User: The target is a bacterial FHA domain-containing protein: MMDEGPLNEAQSVNAAKSSSRRIGRFVIEIMNGPEDGRIIECREFPITIGRASDNIVHLPYDHLISRHHATIEREGDSLTLTDLKSTNGTFFREHKVQGQVAIDLNKLLRVGATLLTVRLRSVKG

The starting binder is a nanobody: DVQLQESGGGLVQAGGSLRLSCAASGSISDFVRVGWWRQAPGKEREFVARIIDGIDTRLADSVKGRFTISIDSAENTLALQMNRLKPEDTAVYYCFARDQDEYWGQGTQVTVSS

Computed backbone of the complex, before any changes:
Amino acid sequence: MMDEGPLNEAQSVNAAKSSSRRIGRFVIEIMNGPEDGRIIECREFPITIGRASDNIVHLPYDHLISRHHATIEREGDSLTLTDLKSTNGTFFREHKVQGQVAIDLNKLLRVGATLLTVRLRSVKG
Amino acid sequence: DVQLQESGGGLVQAGGSLRLSCAASGSISDFVRVGWWRQAPGKEREFVARIIDGIDTRLADSVKGRFTISIDSAENTLALQMNRLKPEDTAVYYCFARDQDEYWGQGTQVTVSS
């Protein structure tokens, strides 16, 4: 994985020797800005997003993002993006989120000035 | 699953132009990240340009002002227009696409002679 930014994405492979790859892991990919291409592994839900350091997706360089901006929850195979009454809004596929919305993998979210996607880093069968 | 195929490479004199195209077996606009990387002999593969969801473009500093990346909706291809080519642009150029998985093309040779 190579990118224009200061990214070392190709080195994120964790060769855990535990069981075979049965279930993929959710990751957040940063799609623009100074951290373009950065992968954040998300091992539990909710995935919290914001400028404060207690967020799983911690975006300290984005000055348009709220401290606690949005969350992503999982219910079965569904993902729900919730806006936490952020100052500048949360957007999914260019539409402002009113409360919450169901989202798809590999589609753009925007929080503040940051574009994100949720990916499932799959284990190919 | 997804096949990417580059075309348009070749030999060109310094100062000349080439247009590379990358076709995908599916719709190119379905990929959230598409772009171009290149690899010169004996060097690491390096970033050239990318588009995020057809909206946000970024080019490497070494090619800004000379290269343009775009999606050609009529041809369903990712294009790289390369102008004012320099010998330093000589490399194999790879198309790259990502959705849930990463896909790379086999590459197309661009050779810029002085």
């Amino acid at each position: 994985m190579m990118d224009e930014g200061p990214l070392n994405e190709a080195q994120s492979v964790n060769a855990a020797k535990s069981s075979s790859r049965r279930i993929g892991r959710f990751v957040i990919e940063i799609m623009n800005g100074p951290e373009d291409g950065r992968i954040i592994e998300c091992r539990e839900f909710p995935i919290t997003i914001g400028r404060a350091s207690d967020n799983i997706v911690h975006l300290p360089y984005d000055h348009l993002i709220s401290r606690h901006h949005a969350t992503i929850e999982r219910e079965g195979d569904s993902l729900t993006l919730t806006d936490l009454k952020s100052t500048n809004g949360t957007f999914f596929r260019e539409h402002k989120v009113q409360g919450q919305v169901a989202i798809d993998l590999n589609k753009l979210l925007r929080v503040g000035a940051t574009l994100l996607t949720v990916r499932l880093r799959s284990v190919k069968g | 699953d997804v096949q990417l195929q580059e075309s348009g490479g070749g030999l060109v004199q310094a100062g000349g132009s080439l247009r590379l195209s990358c076709a995908a077996s599916g719709s190119i606009s379905d990929f959230v990240r598409v772009g171009w990387w290149r690899q010169a002999p004996g060097k690491e593969r390096e970033f050239v340009a990318r588009i995020i969801d057809g909206i946000d473009t970024r080019l490497a500093d070494s090619v800004k002002g000379r290269f343009t990346i775009s999606i050609d909706s009529a041809e369903n291809t990712l294009a790289l227009q390369m102008n004012r080519l320099k010998p330093e642009d000589t490399a194999v150029y790879y198309c790259f696409a990502r959705d849930q998985d990463e896909y790379w093309g086999q590459g197309t040779q661009v050779t810029v002679s002085s």

Where do they meet?

Advisor: With residues numbered sequentially along each chain, not by an antibody scheme, the site centres on a largely nonpolar patch formed by target M31, L108 and T117. Binder V32 in CDR1 and I52 in CDR2 cover it. Nearby, binder arginines R33, R50, R58 and R98 form salt bridges with target E29, D36 or both, while CDR3 also reaches target L120 and S122. Every structure here, and every gain, loss or neutral effect, is computed rather than measured.

User: What does the replacement V32->F do in the first trial?

Advisor: Predicted affinity increases greatly, and this design becomes the baseline, the running best on which further trials build. Valine touches target M31, L108 and T117. Phenylalanine keeps M31 and T117 and trades L108 for the loop residues N106 and K107, suggesting that the ring fills the site better.

The binder also shifts. Its D53 gains a salt bridge and a backbone hydrogen bond to target R93, its R33 and R50 lose their bridges to target D36, and R33 leaves target M31. The benefit may come partly from this rearrangement.

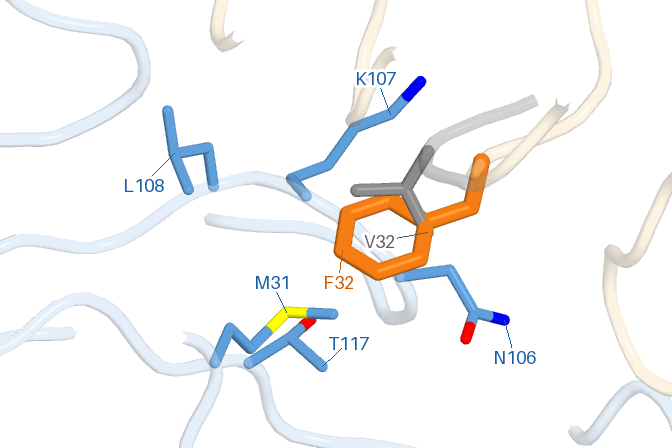
V32->F near target M31, N106, K107, L108 and T117, with the old side chain gray, the new one orange and target residues blue. Only one of the repeated predictions is pictured each time, with dashes for its possible hydrogen bonds; a bond that most other predictions lack is treated as absent in the text.

User: What about R33->M, next door in CDR1?

Advisor: It outperforms the baseline in silico by a wide margin and is carried forward with F32. Arginine forms a salt bridge with target E29, whereas methionine only grazes target M31, and binder R50 regains its bridge to target D36. Since methionine contributes so little contact, the gain may come from removing a charge from a face crowded with arginines.

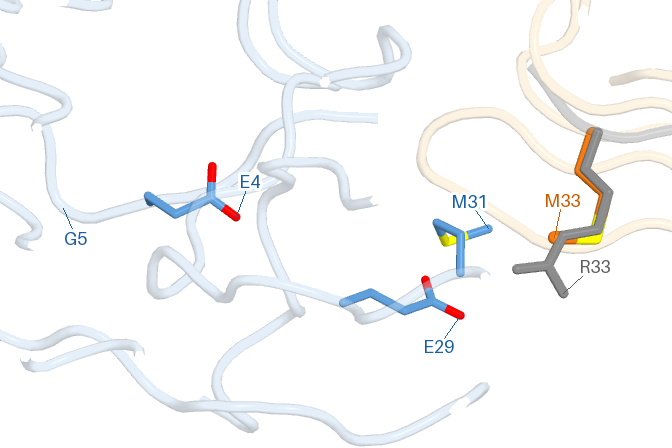
R33->M with target E4, G5, E29 and M31.

User: How does R58->F in CDR2 fare?

Advisor: It is predicted to impair binding, so R58 stays. In this baseline, the arginine hydrogen-bonds to the backbone of target M31 and rests against target N32. Phenylalanine touches target N32 and L115 but cannot make that bond, and binder D56 ends up near the like-charged target E94. Either effect could outweigh the added packing.

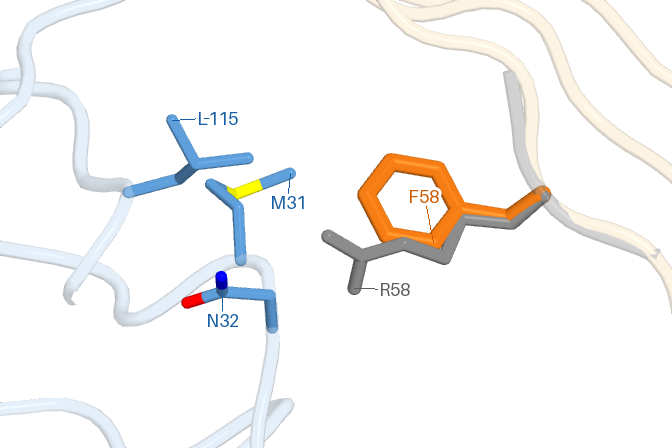
R58->F with target M31, N32 and L115, the old binder superimposed on the new pose.

User: And D53->K, in the same loop?

Advisor: Predicted affinity decreases sharply, and the baseline stands. Aspartate makes a salt bridge and a backbone hydrogen bond with target R93, bonds to the backbone of target L108, and lies against both residues and K107. With lysine, the binder has no reliable placement. A positive charge facing R93 is a plausible cause, though there are no new contacts to confirm it.

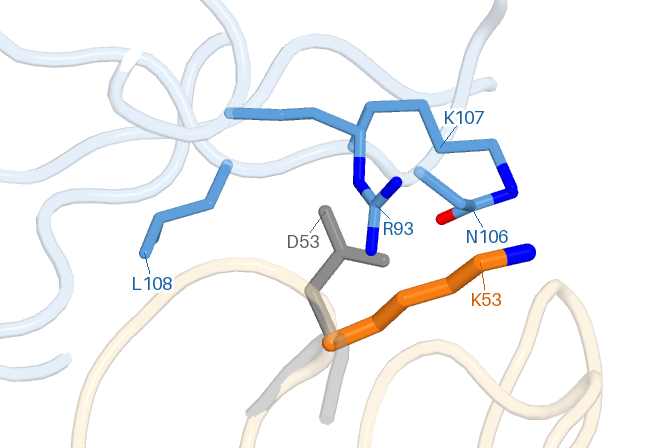
D53->K overlaid on the earlier design's pose, with target R93, N106, K107 and L108.

User: What happens with F32->V, now that M33 is present?

Advisor: The variant underperforms badly in silico, so F32 is retained. Of the ring's partners, target M31, N106, K107 and T117, valine holds only N106 and T117. It seems too short to span the patch, which agrees with the first trial.

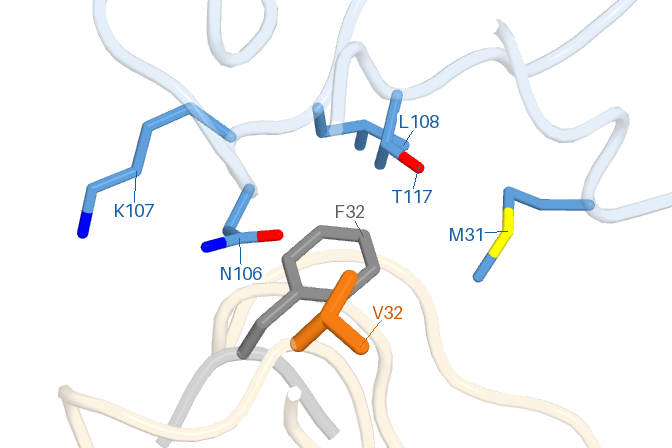
F32->V with target M31, N106, K107, L108 and T117.

User: How does F32->L compare with the baseline?

Advisor: Predicted affinity decreases, though less than with valine, and the replacement is dropped. Leucine keeps target M31 and N106 but loses K107 and T117. A larger aliphatic side chain appears to stand in only partly for the broad, flat ring.

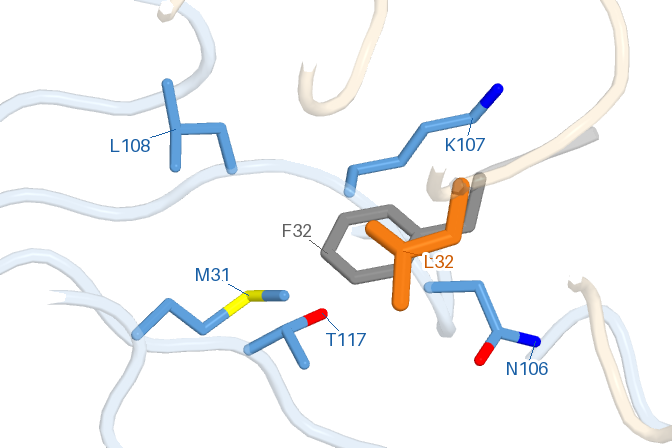
F32->L beside target M31, N106, K107, L108 and T117.

User: And F32->W?

Advisor: This is predicted to impair binding severely, and phenylalanine remains. Where F32 fits among target M31, N106, K107 and T117, tryptophan yields no trustworthy bound arrangement. Its double ring may be too bulky, which would mean the position has a preferred size as well as a taste for nonpolar groups.

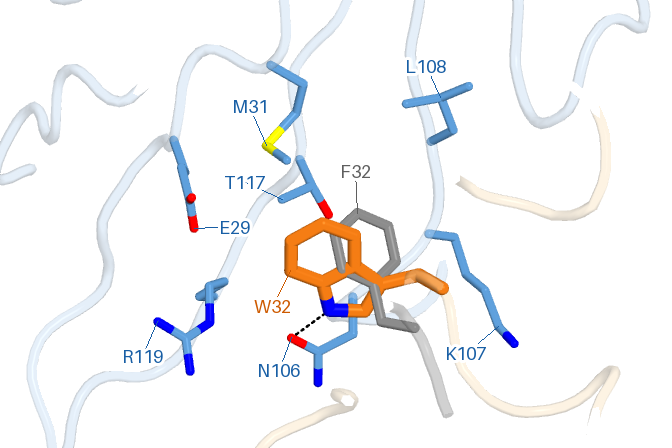
F32->W with target E29, M31, N106, K107, L108, T117 and R119.

User: What does the trial of Q100->N in CDR3 show?

Advisor: Predicted affinity is essentially unchanged, and the baseline keeps Q100. Glutamine touches target L120 and hydrogen-bonds to its backbone, while the shorter asparagine bonds to target N106 instead. One polar contact may compensate for the other, or neither may matter much.

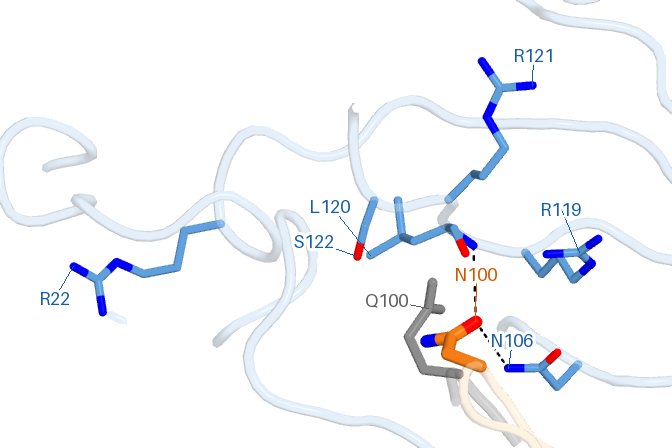
Q100->N with target R22, N106, R119, L120, R121 and S122.

User: What about D56->L in CDR2?

Advisor: It underperforms heavily in silico and is set aside. Both side chains lie against target L115, although the binder shifts position with leucine. Pairing two leucines looks chemically reasonable, so the contacts do not explain this loss.

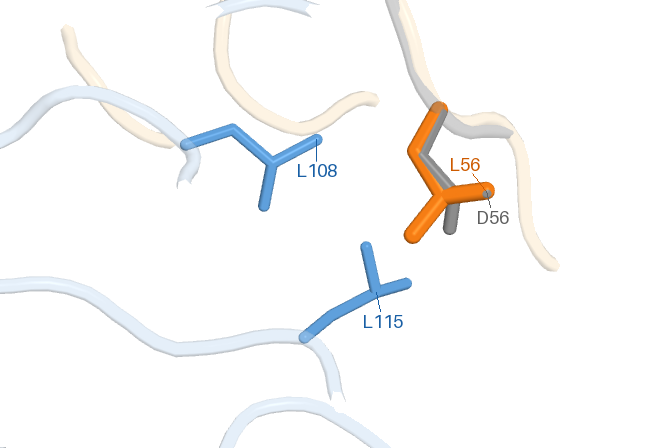
D56->L with target L108 and L115, the old binder superimposed on the new pose.

User: How does R98->A in CDR3 turn out?

Advisor: There is a large decrease in predicted affinity, so R98 stays. Arginine forms a salt bridge with E29 on a target strand, despite sitting near the positive target R119. With alanine, the binder cannot be placed with confidence. The bridge is probably worth more than the repulsion costs, perhaps especially since binder position 33 no longer pairs with E29.

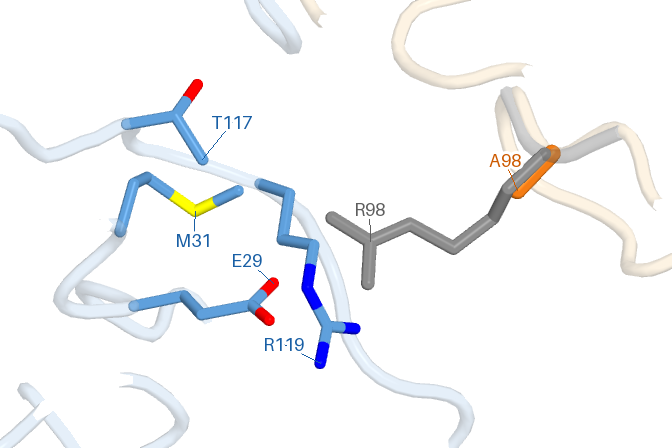
R98->A overlaid on the earlier design's pose, with target E29, M31, T117 and R119.

User: And I52->L in CDR2?

Advisor: It is predicted to improve binding, and L52 joins F32 and M33 in the baseline. Isoleucine touches only target M31, while leucine reaches both M31 and L108. Binder F32 now meets target L108 too. Moving the side chain's branch outward seems to give a snugger nonpolar fit, even though binder R50 loses its hydrogen bond to the target M31 backbone and its bridge to target D36.

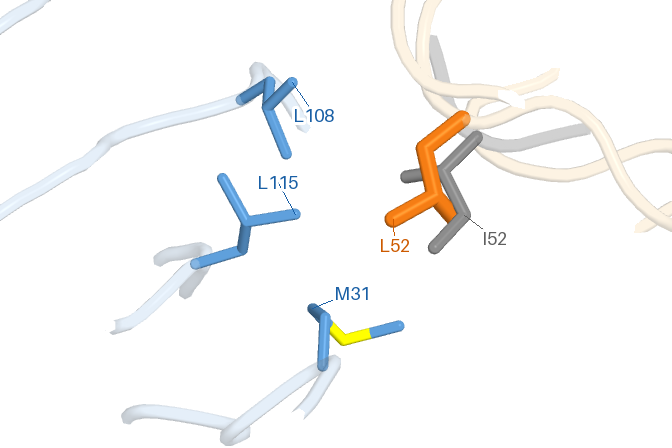
I52->L with target M31, L108 and L115.

User: What does D53->L do on this baseline?

Advisor: Predicted affinity decreases steeply, and D53 is kept. Aspartate still engages target R93, K107 and L108, whereas the leucine variant finds no dependable pose. Leucine has a roughly similar shape but no charge or side-chain hydrogen bonding, so packing alone appears insufficient here.

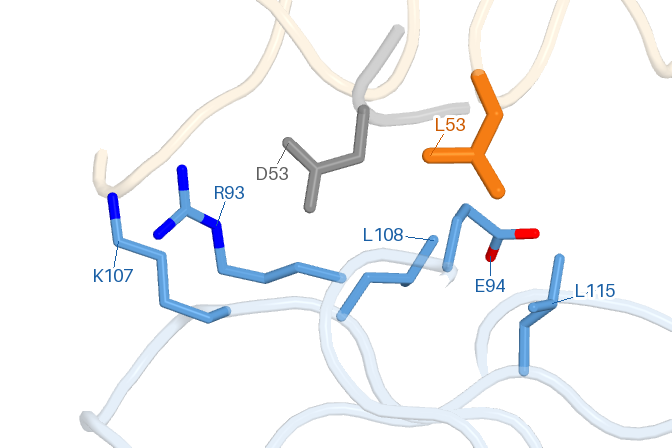
D53->L with target R93, E94, K107, L108 and L115.

User: How about R58->Y?

Advisor: It roughly matches the baseline in silico and is not adopted. At this stage, R58 forms a salt bridge with target D36, while tyrosine makes no lasting contact with the target. That bridge apparently adds little, as is common when water competes for both charges.

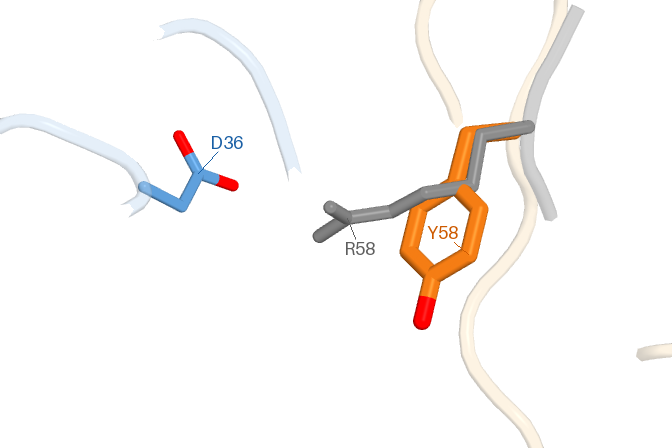
R58->Y with target D36.

User: What is the effect of D53->N?

Advisor: It is predicted to impair binding strongly, so aspartate stays. Asparagine still touches target L108 and bonds to its backbone, but all contact with target R93 and K107 disappears. Binder R50 regains its bond to the target M31 backbone without making up the difference. Because asparagine is nearly the same size as aspartate but neutral, this points to the negative charge, an inference that also fits the lysine and leucine trials.

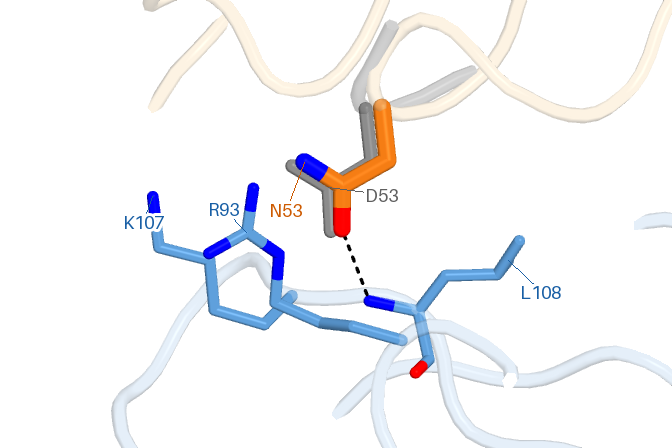
D53->N with target R93, K107 and L108.

User: And R58->L?

Advisor: Predicted affinity holds about level, leaving the baseline as it is. Leucine gives up the bridge to target D36 and finds no stable partner, while binder R50 recovers its bond to the target M31 backbone. As with tyrosine, arginine looks dispensable on this baseline. The phenylalanine loss comes from an earlier baseline, where R58 has different contacts.

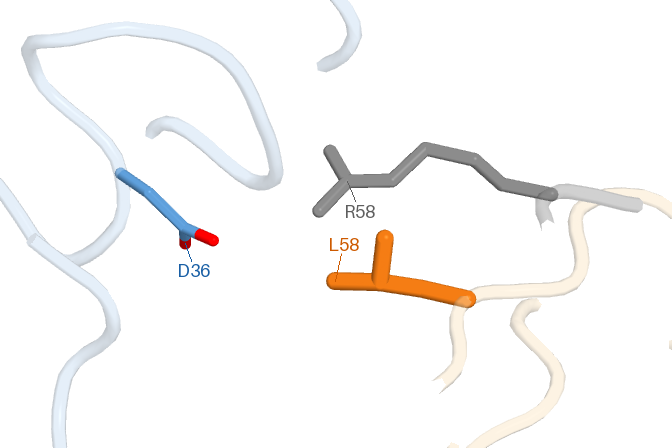
R58->L with target D36.

User: What does D56->L do with L52 in place?

Advisor: It underperforms in silico, by less than before, and D56 is retained. Aspartate touches only target L115, whereas leucine adds target E94 and L108. Binder I55 loses its own contact with L108, while binder R50 and Q100 gain hydrogen bonds to the target M31 backbone and target N106, respectively. Displacing I55 might contribute here, but the contacts offer no explanation common to both leucine trials. More contacts need not mean higher predicted affinity.

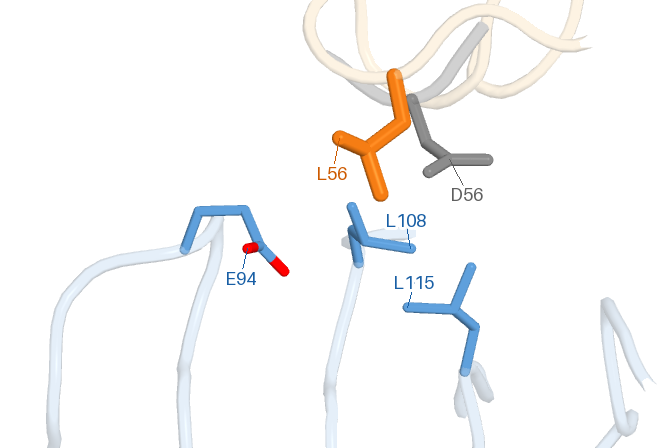
D56->L with target E94, L108 and L115.

User: Which design is best overall?

Advisor: The one carrying V32->F, R33->M and I52->L. It far outperforms the starting nanobody in silico, and its interface is predicted with confidence.

Its sequence is: DVQLQESGGGLVQAGGSLRLSCAASGSISDFFMVGWWRQAPGKEREFVARILDGIDTRLADSVKGRFTISIDSAENTLALQMNRLKPEDTAVYYCFARDQDEYWGQGTQVTVSS

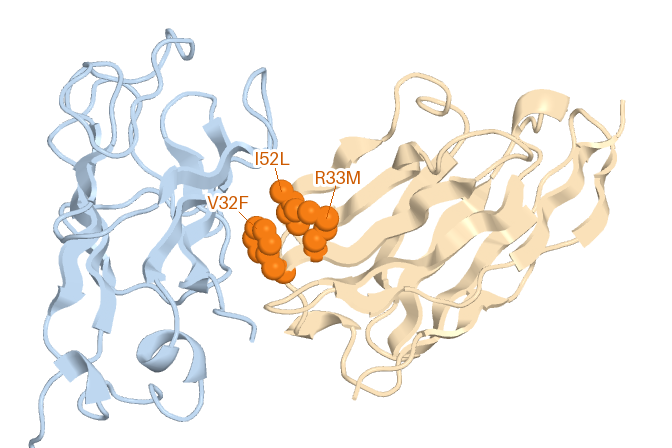
The whole final complex, with the target pale blue, the binder pale orange and side chains that differ from the start as orange spheres.

User: What does this target want from a binder?

Advisor: The predictions favor a closely fitted nonpolar centre with two charged anchors. In the centre, binder F32 spans target M31, N106, K107, L108 and T117, and binder L52 helps cover M31 and L108. The anchors are a negative aspartate at binder position 53, facing target R93, and a positive arginine at binder position 98, facing target E29. At binder position 33, neutral methionine is favored over arginine.

On the binder, the predictions argue against valine, leucine or tryptophan at 32, losing the charge at 53, trimming 98 to alanine, and leucine at 56. There is more freedom at 100, which accepts glutamine or asparagine, and at 58, which tolerates tyrosine or leucine in the best design, although phenylalanine there lowers predicted affinity on an earlier baseline.